# An antibody Fv against a DUF2513 domain-containing protein

The starting design is an antibody Fv that sits across loops, helices and strands of its target, a DUF2513 domain-containing protein from Bacteroidota. All structures and binding effects described here are computed, not measured.

Target sequence: MERKKITLIELPELEAEILQLCIFPEAFESIVDEVLTEKKESVIADAVKNLLHYKLLIAANHQNSMSWIYDSDKMRESSFKATADGVEWMEANGQV

Starting design: VH: QVQLVQSGAEVKKPGASVKVSCKASGYTPTIYFIHWVRQAPGQGLEWVGWITNVRDRRFYAQKFRGRVTMTRDTSISTAYMELSRLRSDDTAVYYCARVPGYSDSFFLYLDPWGRGTLVTVSS VL: QAVLTQPPSVSGAPGQRVTISCTGSSSNIGAGDNVHWYQQLPGTAPKLLIYEANKRPSGVPDRFSGSKSGTSASLAITGLQAEDEADYYCQSFDLSLRAIVFGGGTQLTVL

Folding the sequences together gives this model.
Amino acid sequence: MERKKITLIELPELEAEILQLCIFPEAFESIVDEVLTEKKESVIADAVKNLLHYKLLIAANHQNSMSWIYDSDKMRESSFKATADGVEWMEANGQV
Amino acid sequence: QVQLVQSGAEVKKPGASVKVSCKASGYTPTIYFIHWVRQAPGQGLEWVGWITNVRDRRFYAQKFRGRVTMTRDTSISTAYMELSRLRSDDTAVYYCARVPGYSDSFFLYLDPWGRGTLVTVSS
Amino acid sequence: QAVLTQPPSVSGAPGQRVTISCTGSSSNIGAGDNVHWYQQLPGTAPKLLIYEANKRPSGVPDRFSGSKSGTSASLAITGLQAEDEADYYCQSFDLSLRAIVFGGGTQLTVL
């Protein structure tokens, strides 16, 4: 069975926005401050969780290695950056 | 191979402004970041900030906020750095540099670099 | 005051091995392969020499190598040659500052 191309994933507007914000590494608090389409932190955290699940984002913090695993207890201690797949998705889906 | 071609040397008086350009030539991916780094004579490298073509975002090192403006013109693949209210300690070579394409890590590095633009601020 | 600490100078004779240290913190070098090295020959722009702790770009000789341990990194140059006389900078991304940070630079003299 062939793997699906990552660029065919359809992202909700909020997830696409967060992915664009994270071209440069961004702390969660910066994402919350800069997002235009939604201001509830729980909704933004869920969007980040989905992007991590698709491996379009990667997370890091001062004490832990980088991970695609969602950890709600560490969300506010983490920064996020688009992965190579995330950049490829943005290029293929007209986000540049 | 991508090359970064910078504008020529500038001589300015204190209080003036300078605008340095950085044109990407050769093959250029649709997403890129231009970072600005300066080097005063005999001194080390000092990061100034960056601008990207994604959502027209920019970020300035705290030392330069209020005096630096970074802009871009994507139709000619050119980024600009403007520094205002110049003083003699702004004399430096100003480099543009690019973060390479795709990466799965937070570990940003600069490749390639422009050749630099000497800005001299003197009375 | 550079965020990353390098010795201001090192020296060696042709053919010898020299090392250049770079000391940072858990918010920069300590976070993964988060250190890069640049060579700056006199009168020229910096050039990427080592990236992601120990990787060499195409065209960089294998006598240049990098390593890291904890919050410190090292650049090693073996078979030292006259043309290696240059300034060397380490660089990291600091997660706390959300900024690119440089070492103060190391002047290598070939005796």
């Amino acid at each position: 069975m062939e793997r699906k191309k990552i660029t065919l994933i359809e992202l909700p507007e909020l997830e696409a926005e967060i992915l664009q914000l994270c071209i440069f590494p961004e702390a969660f608090e910066s994402i919350v401050d800069e997002v235009l389409t939604e201001k509830k932190e729980s909704v933004i955290a869920d969007a980040v969780k989905n992007l991590l699940h698709y491996k379009l984002l990667i997370a890091a913090n001062h004490q832990n290695s980088m991970s695609w695993i969602y950890d709600s207890d560490k969300m506010r201690e983490s920064s996020f950056k688009a992965t190579a797949d995330g950049v490829e998705w943005m290029e293929a889906n007209g986000q540049v | 191979q991508v090359q970064l071609v910078q504008s020529g040397a500038e001589v300015k008086k204190p209080g003036a402004s300078v605008k340095v350009s950085c044109k990407a030539s050769g093959y250029t991916p649709t997403i890129y970041f231009i970072h600005w780094v300066r080097q005063a004579p005999g001194q080390g490298l000092e990061w100034v900030g960056w601008i990207t073509n994604v959502r027209d975002r920019r970020f300035y090192a705290q030392k330069f906020r209020g005096r630096v403006t970074m802009t871009r013109d994507t139709s000619i693949s050119t980024a600009y750095m403007e520094l205002s209210r110049l003083r003699s300690d702004d004399t430096a070579v100003y480099y543009c540099a690019r973060v390479p394409g795709y990466s799965d890590s937070f570990f940003l590095y600069l490749d390639p670099w422009g050749r630099g633009t000497l800005v001299t601020v003197s009375s | 005051q550079a965020v990353l600490t390098q010795p201001p100078s090192v020296s060696g004779a042709p053919g010898q091995r020299v090392t250049i240290s770079c000391t940072g913190s858990s918010s920069n070098i300590g976070a993964g392969d988060n250190v890069h090295w640049y060579q700056q020959l006199p009168g020229t722009a910096p050039k990427l020499l080592i990236y992601e702790a120990n990787k060499r770009p195409s065209g960089v000789p294998d006598r240049f190598s990098g390593s890291k341990s904890g919050t410190s990194a090292s650049l090693a140059i073996t078979g030292l040659q006259a043309e290696d006389e240059a300034d060397y900078y380490c660089q990291s991304f600091d997660l706390s500052l959300r900024a690119i940070v440089f070492g103060g630079g190391t002047q290598l003299t070939v005796l």

Numbering is sequential along each chain rather than by an antibody scheme. Binder residues carry VH or VL, and all others belong to the target.

Both chains gather around the target's hydrophobic Ile23, Phe24 and Pro25. CDR-H3 lays VH Phe106 against the neighbouring strands, while VH Arg55, VH Arg57 and VL Arg98 pair with target glutamates. Each step is compared with the incumbent, the best design so far.

## The hydrophobic loop and the CDR-H3 contacts

Step 1 combines VH F33Y and VL F93L, replacing rings that rest on Ile23 and on Phe24 and Pro25, respectively. The modelled interface is essentially unchanged, so the starting design stays. Both replacements keep those partners, suggesting that VL position 93 can do its job without an aromatic ring.

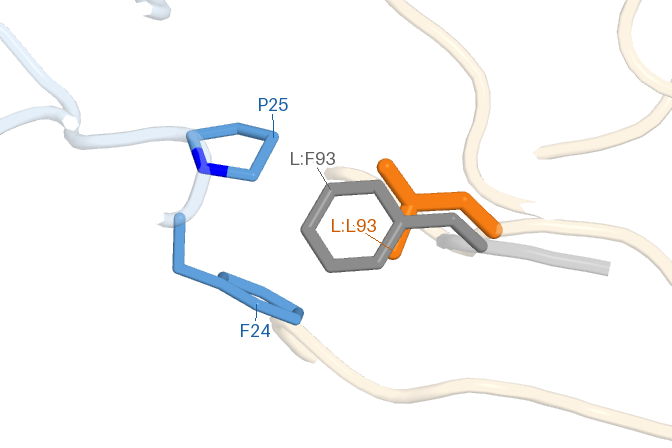
VL F93L is shown with the old side chain in gray, the new in orange, and target Phe24 and Pro25 in blue. Throughout, dashed lines are the polar contacts of just the one model drawn; the text follows the consensus of the predictions, so the two can differ.

Step 2 tries VH S103W and S105D. The first serine makes a backbone hydrogen bond to Lys81, which the second only grazes. By the model, binding is about as likely as before. VH Trp103 lies against Ala84 and Val87, and VH Asp105 now supplies a backbone bond to Lys81, perhaps compensating for the one lost.

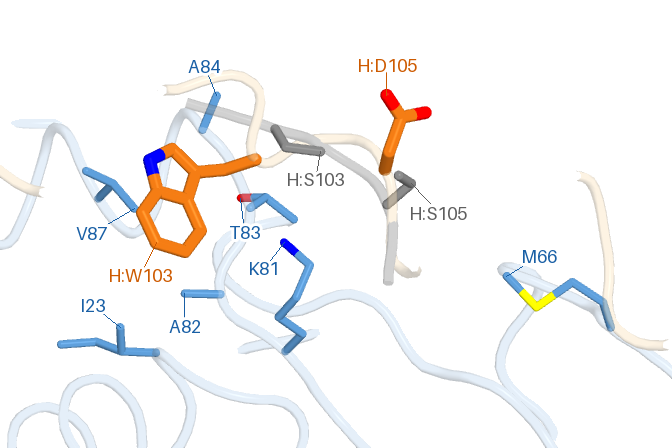
VH S103W and S105D appear with target Lys81, Ala84 and Val87.

Step 3 makes VH S103G and F107L, changing the serine bonded to Lys81 and a ring lying on Met66. The modelled interface holds level. The glycine merely brushes Thr83 and Ala84, and the leucine finds no lasting partner, so neither original contact seems essential.

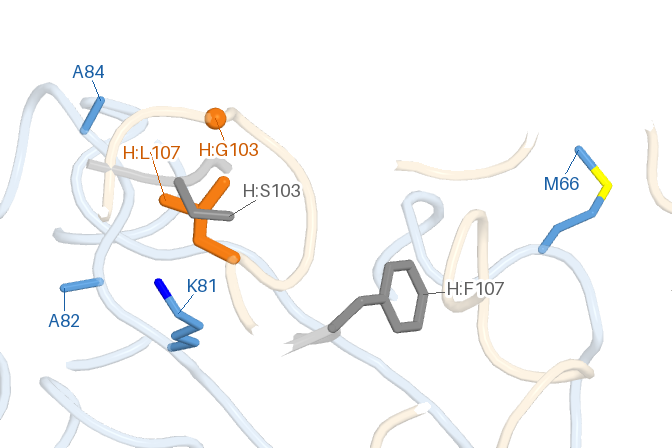
VH S103G and F107L are drawn with target Met66, Lys81 and Ala84.

In step 4, VH S105L and VL S27R replace serines that skim Lys81 and His62, respectively. The model finds binding no more or less likely. VL Arg27 stays peripheral. VH Leu105 gains a backbone bond to Lys81 while VH Asp104 loses its bond to Ala84, possibly an even trade.

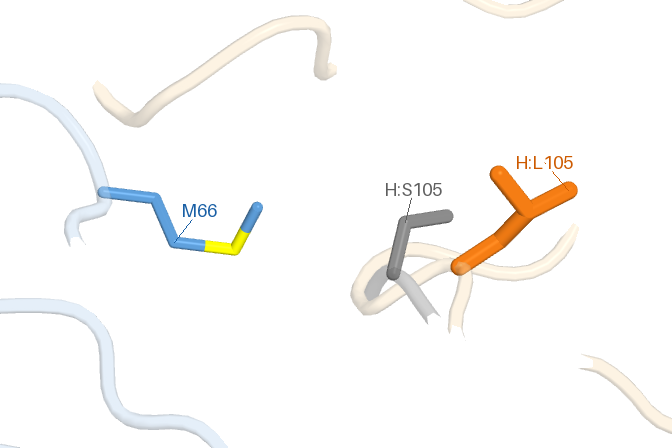
VH S105L is shown with target Met66.

Step 5 pairs VH P29L, at a proline just reaching Glu91, with VH F107I, at the ring on Met66. The modelled interface neither improves nor deteriorates, and the starting design remains the incumbent. VH Leu29 has no stable contact and VH Ile107 only grazes Lys81, again suggesting that packing against Met66 is dispensable.

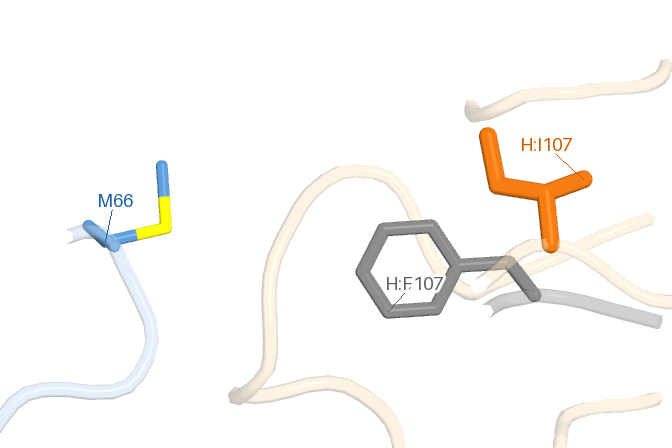
VH F107I appears beside target Met66.

Step 6 introduces VH G101V and Y102W. The glycine has no lasting contact, whereas the tyrosine lies along Ala84, Val87 and Glu91 and hydrogen-bonds to that glutamate. The modelled interface improves greatly, and this design becomes the incumbent. VH Val101 now meets Ile23, and VH Trp102 rests on Val87 without the hydrogen bond. Valine may bury more of the hydrophobic loop and stiffen CDR-H3, though the two substitutions are not tested separately.

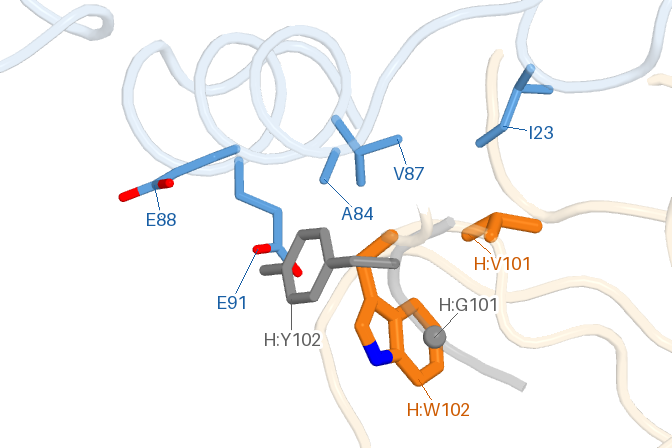
VH G101V and Y102W are shown with target Ile23, Ala84, Val87 and Glu91.

Step 7 tests VH W102L, at the ring on Val87, with VL G30S, where glycine has no regular partner. Binding is about equally likely by the model, and neither is kept. VH Leu102 still covers Val87. VL Ser30 and VH Ser105 gain backbone bonds to Ser65 and Lys81, respectively, while VH Thr30 loses its bond to Glu91. A smaller hydrophobic residue may suffice on Val87, unless the new bonds mask a cost.

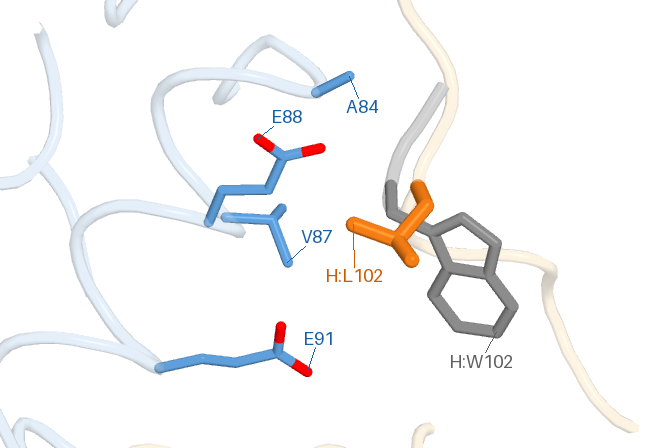
VH W102L is drawn with target Ala84, Val87, Glu88 and Glu91.

## The Glu17 and Gln20 helix and the adjoining surface

Step 8 combines VH R55Y with VL G30D. The arginine lies against Glu17 and Gln20, with a salt bridge to the first and a hydrogen bond to the second; the glycine has no persistent contact. By the model, this variant is less likely to bind, and it is dropped. VH Tyr55 keeps only the packing on Gln20, and VL Asp30 engages nothing. The lost polar bonds are a likely cause, although adding negative charge near an acidic target could contribute.

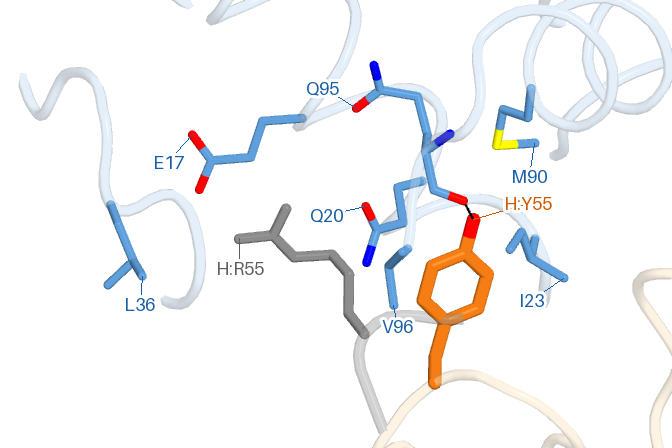
VH R55Y appears with target Glu17, Gln20 and nearby residues.

Step 9 makes VH L108F, where leucine touches Phe24, Pro25 and Lys81. The modelled interface is much the same, so leucine stays. Phenylalanine reaches the same partners, suggesting that there is room for a ring but little to gain from it.

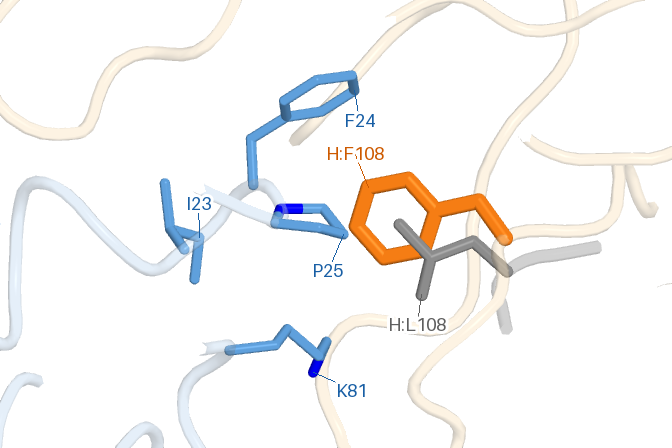
VH L108F is shown among target Ile23, Phe24, Pro25 and Lys81.

Step 10 applies VH V54E to a valine nestled against Gln20 and Ile23. The modelled interface deteriorates, and the incumbent stands. The glutamate makes no sustained contact, and VH Val101 also loses Ile23. A carboxylate is costly to bury, which probably makes it a poor match for this partly nonpolar patch.

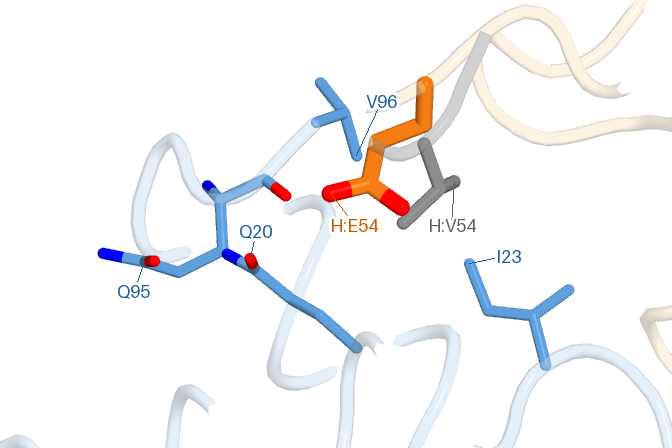
VH V54E is drawn with target Gln20, Ile23, Gln95 and Val96.

Step 11 brings VH P29S and F33V. In the incumbent, the proline has no dependable contact and the phenylalanine touches Ile23 and Phe24. The result is more likely to bind, by the model, and both substitutions carry forward. VH Ser29 grazes Glu91 and VH Val33 retains Ile23. Nearby, VH Thr52 now reaches Ile23, while VH Val99 and VL Ile100 reach Phe24. Removing the bulky ring may let these neighbours close in, although the serine could also help by relaxing CDR-H1.

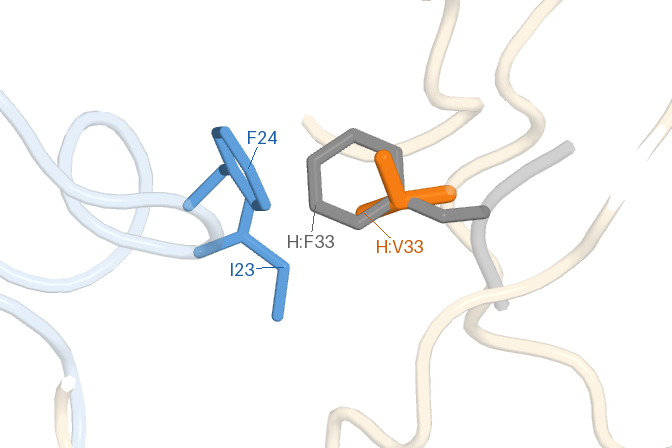
VH F33V appears beside target Ile23 and Phe24.

Step 12 joins VH R55N, at the arginine bonded to Glu17 and Gln20, with VH F106W, at the ring spanning Pro25, Ile58 to Ala60, Met66 and Ser79 to Lys81. Here the modelled interface deteriorates, and the pair is discarded. VH Trp106 keeps most partners, exchanging Met66 for Trp68. VH Asn55 bonds to the Gln20 backbone but cannot form the salt bridge, and VH Arg57 loses its bond to Leu21. These losses may explain the result, though a cost from the larger ring cannot be excluded.

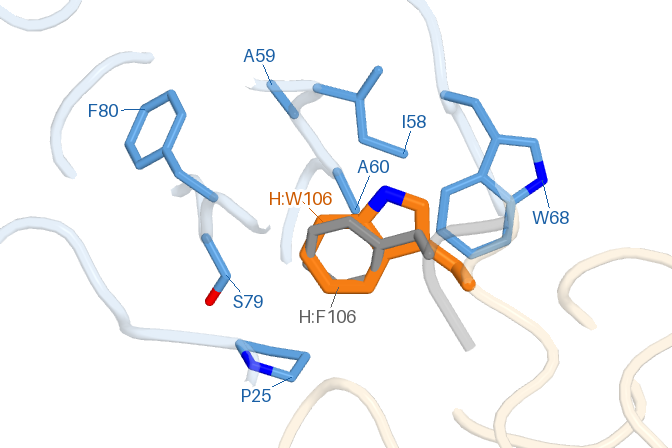
VH F106W is shown with target Pro25, Ile58 to Ala60, Trp68, Ser79 and Phe80.

In step 13, VH V33T and R55S alter the valine on Ile23 and the arginine on Glu17 and Gln20. The model makes binding less likely, so neither is retained. VH Thr33 only skims Ile23 and Phe24, and VH Ser55 touches Gln20 but not Glu17. Both a polar group at the hydrophobic loop and the missing salt bridge could be responsible.

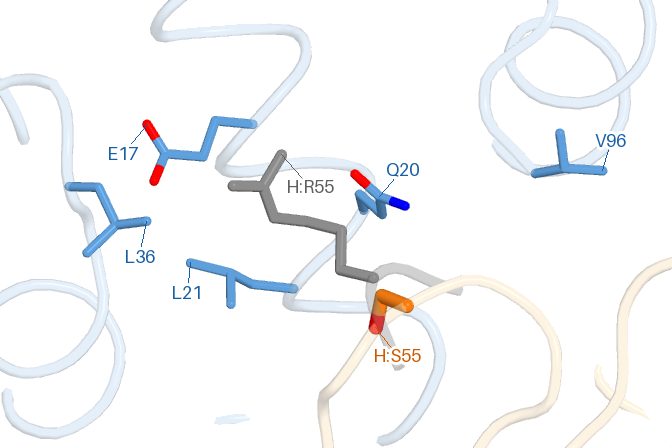
VH R55S is drawn with target Glu17, Gln20 and Leu21.

## The edge around Glu26

Step 14 makes VL R98S. In the incumbent, this arginine hydrogen-bonds to target Ser30 and no longer pairs with Glu26. The modelled interface improves, giving a new incumbent. VL Ser98 just brushes Ala27, and VL Leu95 shifts from Asn61 to Ala60. The contacts do not clearly explain the gain; a shorter side chain may let CDR-L3 settle more comfortably.

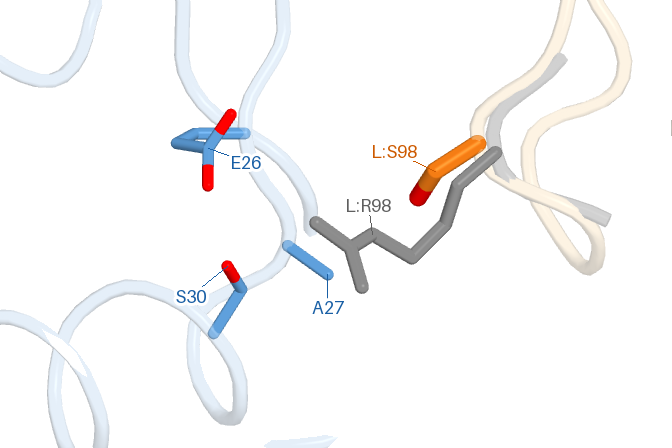
VL R98S appears with target Glu26, Ala27 and Ser30.

Step 15 tries VH R57K, where arginine rests on Leu21, bonds to its backbone and forms a salt bridge with Glu26. By the model, the likelihood of binding hardly moves, and arginine stays. Lysine preserves both polar interactions and adds a bridge to Glu34, so either positive side chain appears to serve.

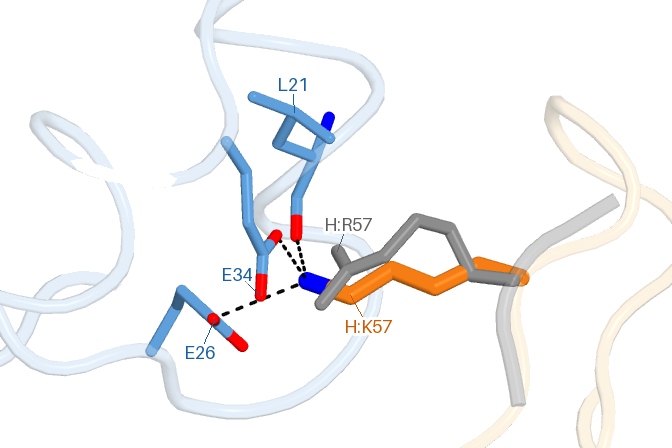
VH R57K is shown with target Leu21, Glu26 and Glu34.

## The interface as a whole

The best design comes from step 14 and carries VH P29S, F33V, G101V and Y102W with VL R98S. By the model, it is far more likely to bind than the start, and its interface is predicted with confidence.

Final design: VH: QVQLVQSGAEVKKPGASVKVSCKASGYTSTIYVIHWVRQAPGQGLEWVGWITNVRDRRFYAQKFRGRVTMTRDTSISTAYMELSRLRSDDTAVYYCARVPVWSDSFFLYLDPWGRGTLVTVSS VL: QAVLTQPPSVSGAPGQRVTISCTGSSSNIGAGDNVHWYQQLPGTAPKLLIYEANKRPSGVPDRFSGSKSGTSASLAITGLQAEDEADYYCQSFDLSLSAIVFGGGTQLTVL

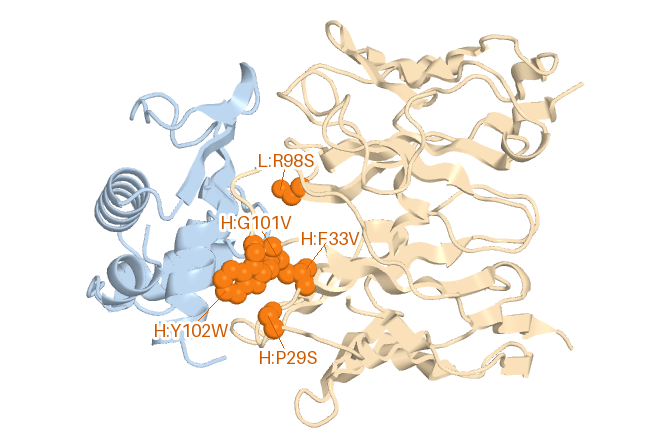
The final complex shows the target in pale blue and the binder in pale orange, with side chains that differ from the start as orange spheres.

The predictions favor a close hydrophobic fit around target Ile23 and Phe24. Compact valines at VH positions 33, 54 and 101 meet Ile23, while VH Trp50, VH Leu108 and VL Phe93 help cover Phe24. A hydrophobic residue at VH position 102 suits Val87. VH Phe106 provides broad aromatic contact with the strands, although it is never varied alone.

Along the acidic flank, the predictions favor long, positive side chains: arginine at VH position 55 for Glu17, and arginine or lysine at VH position 57 for Glu26. Charge is not favored everywhere, since serine does better than arginine at VL position 98, and VH positions 103, 105 and 107 tolerate varied side chains. The model argues against glutamate at VH position 54 and, less directly, against giving up VH Arg55, whose replacements all fare worse but always come with a second substitution.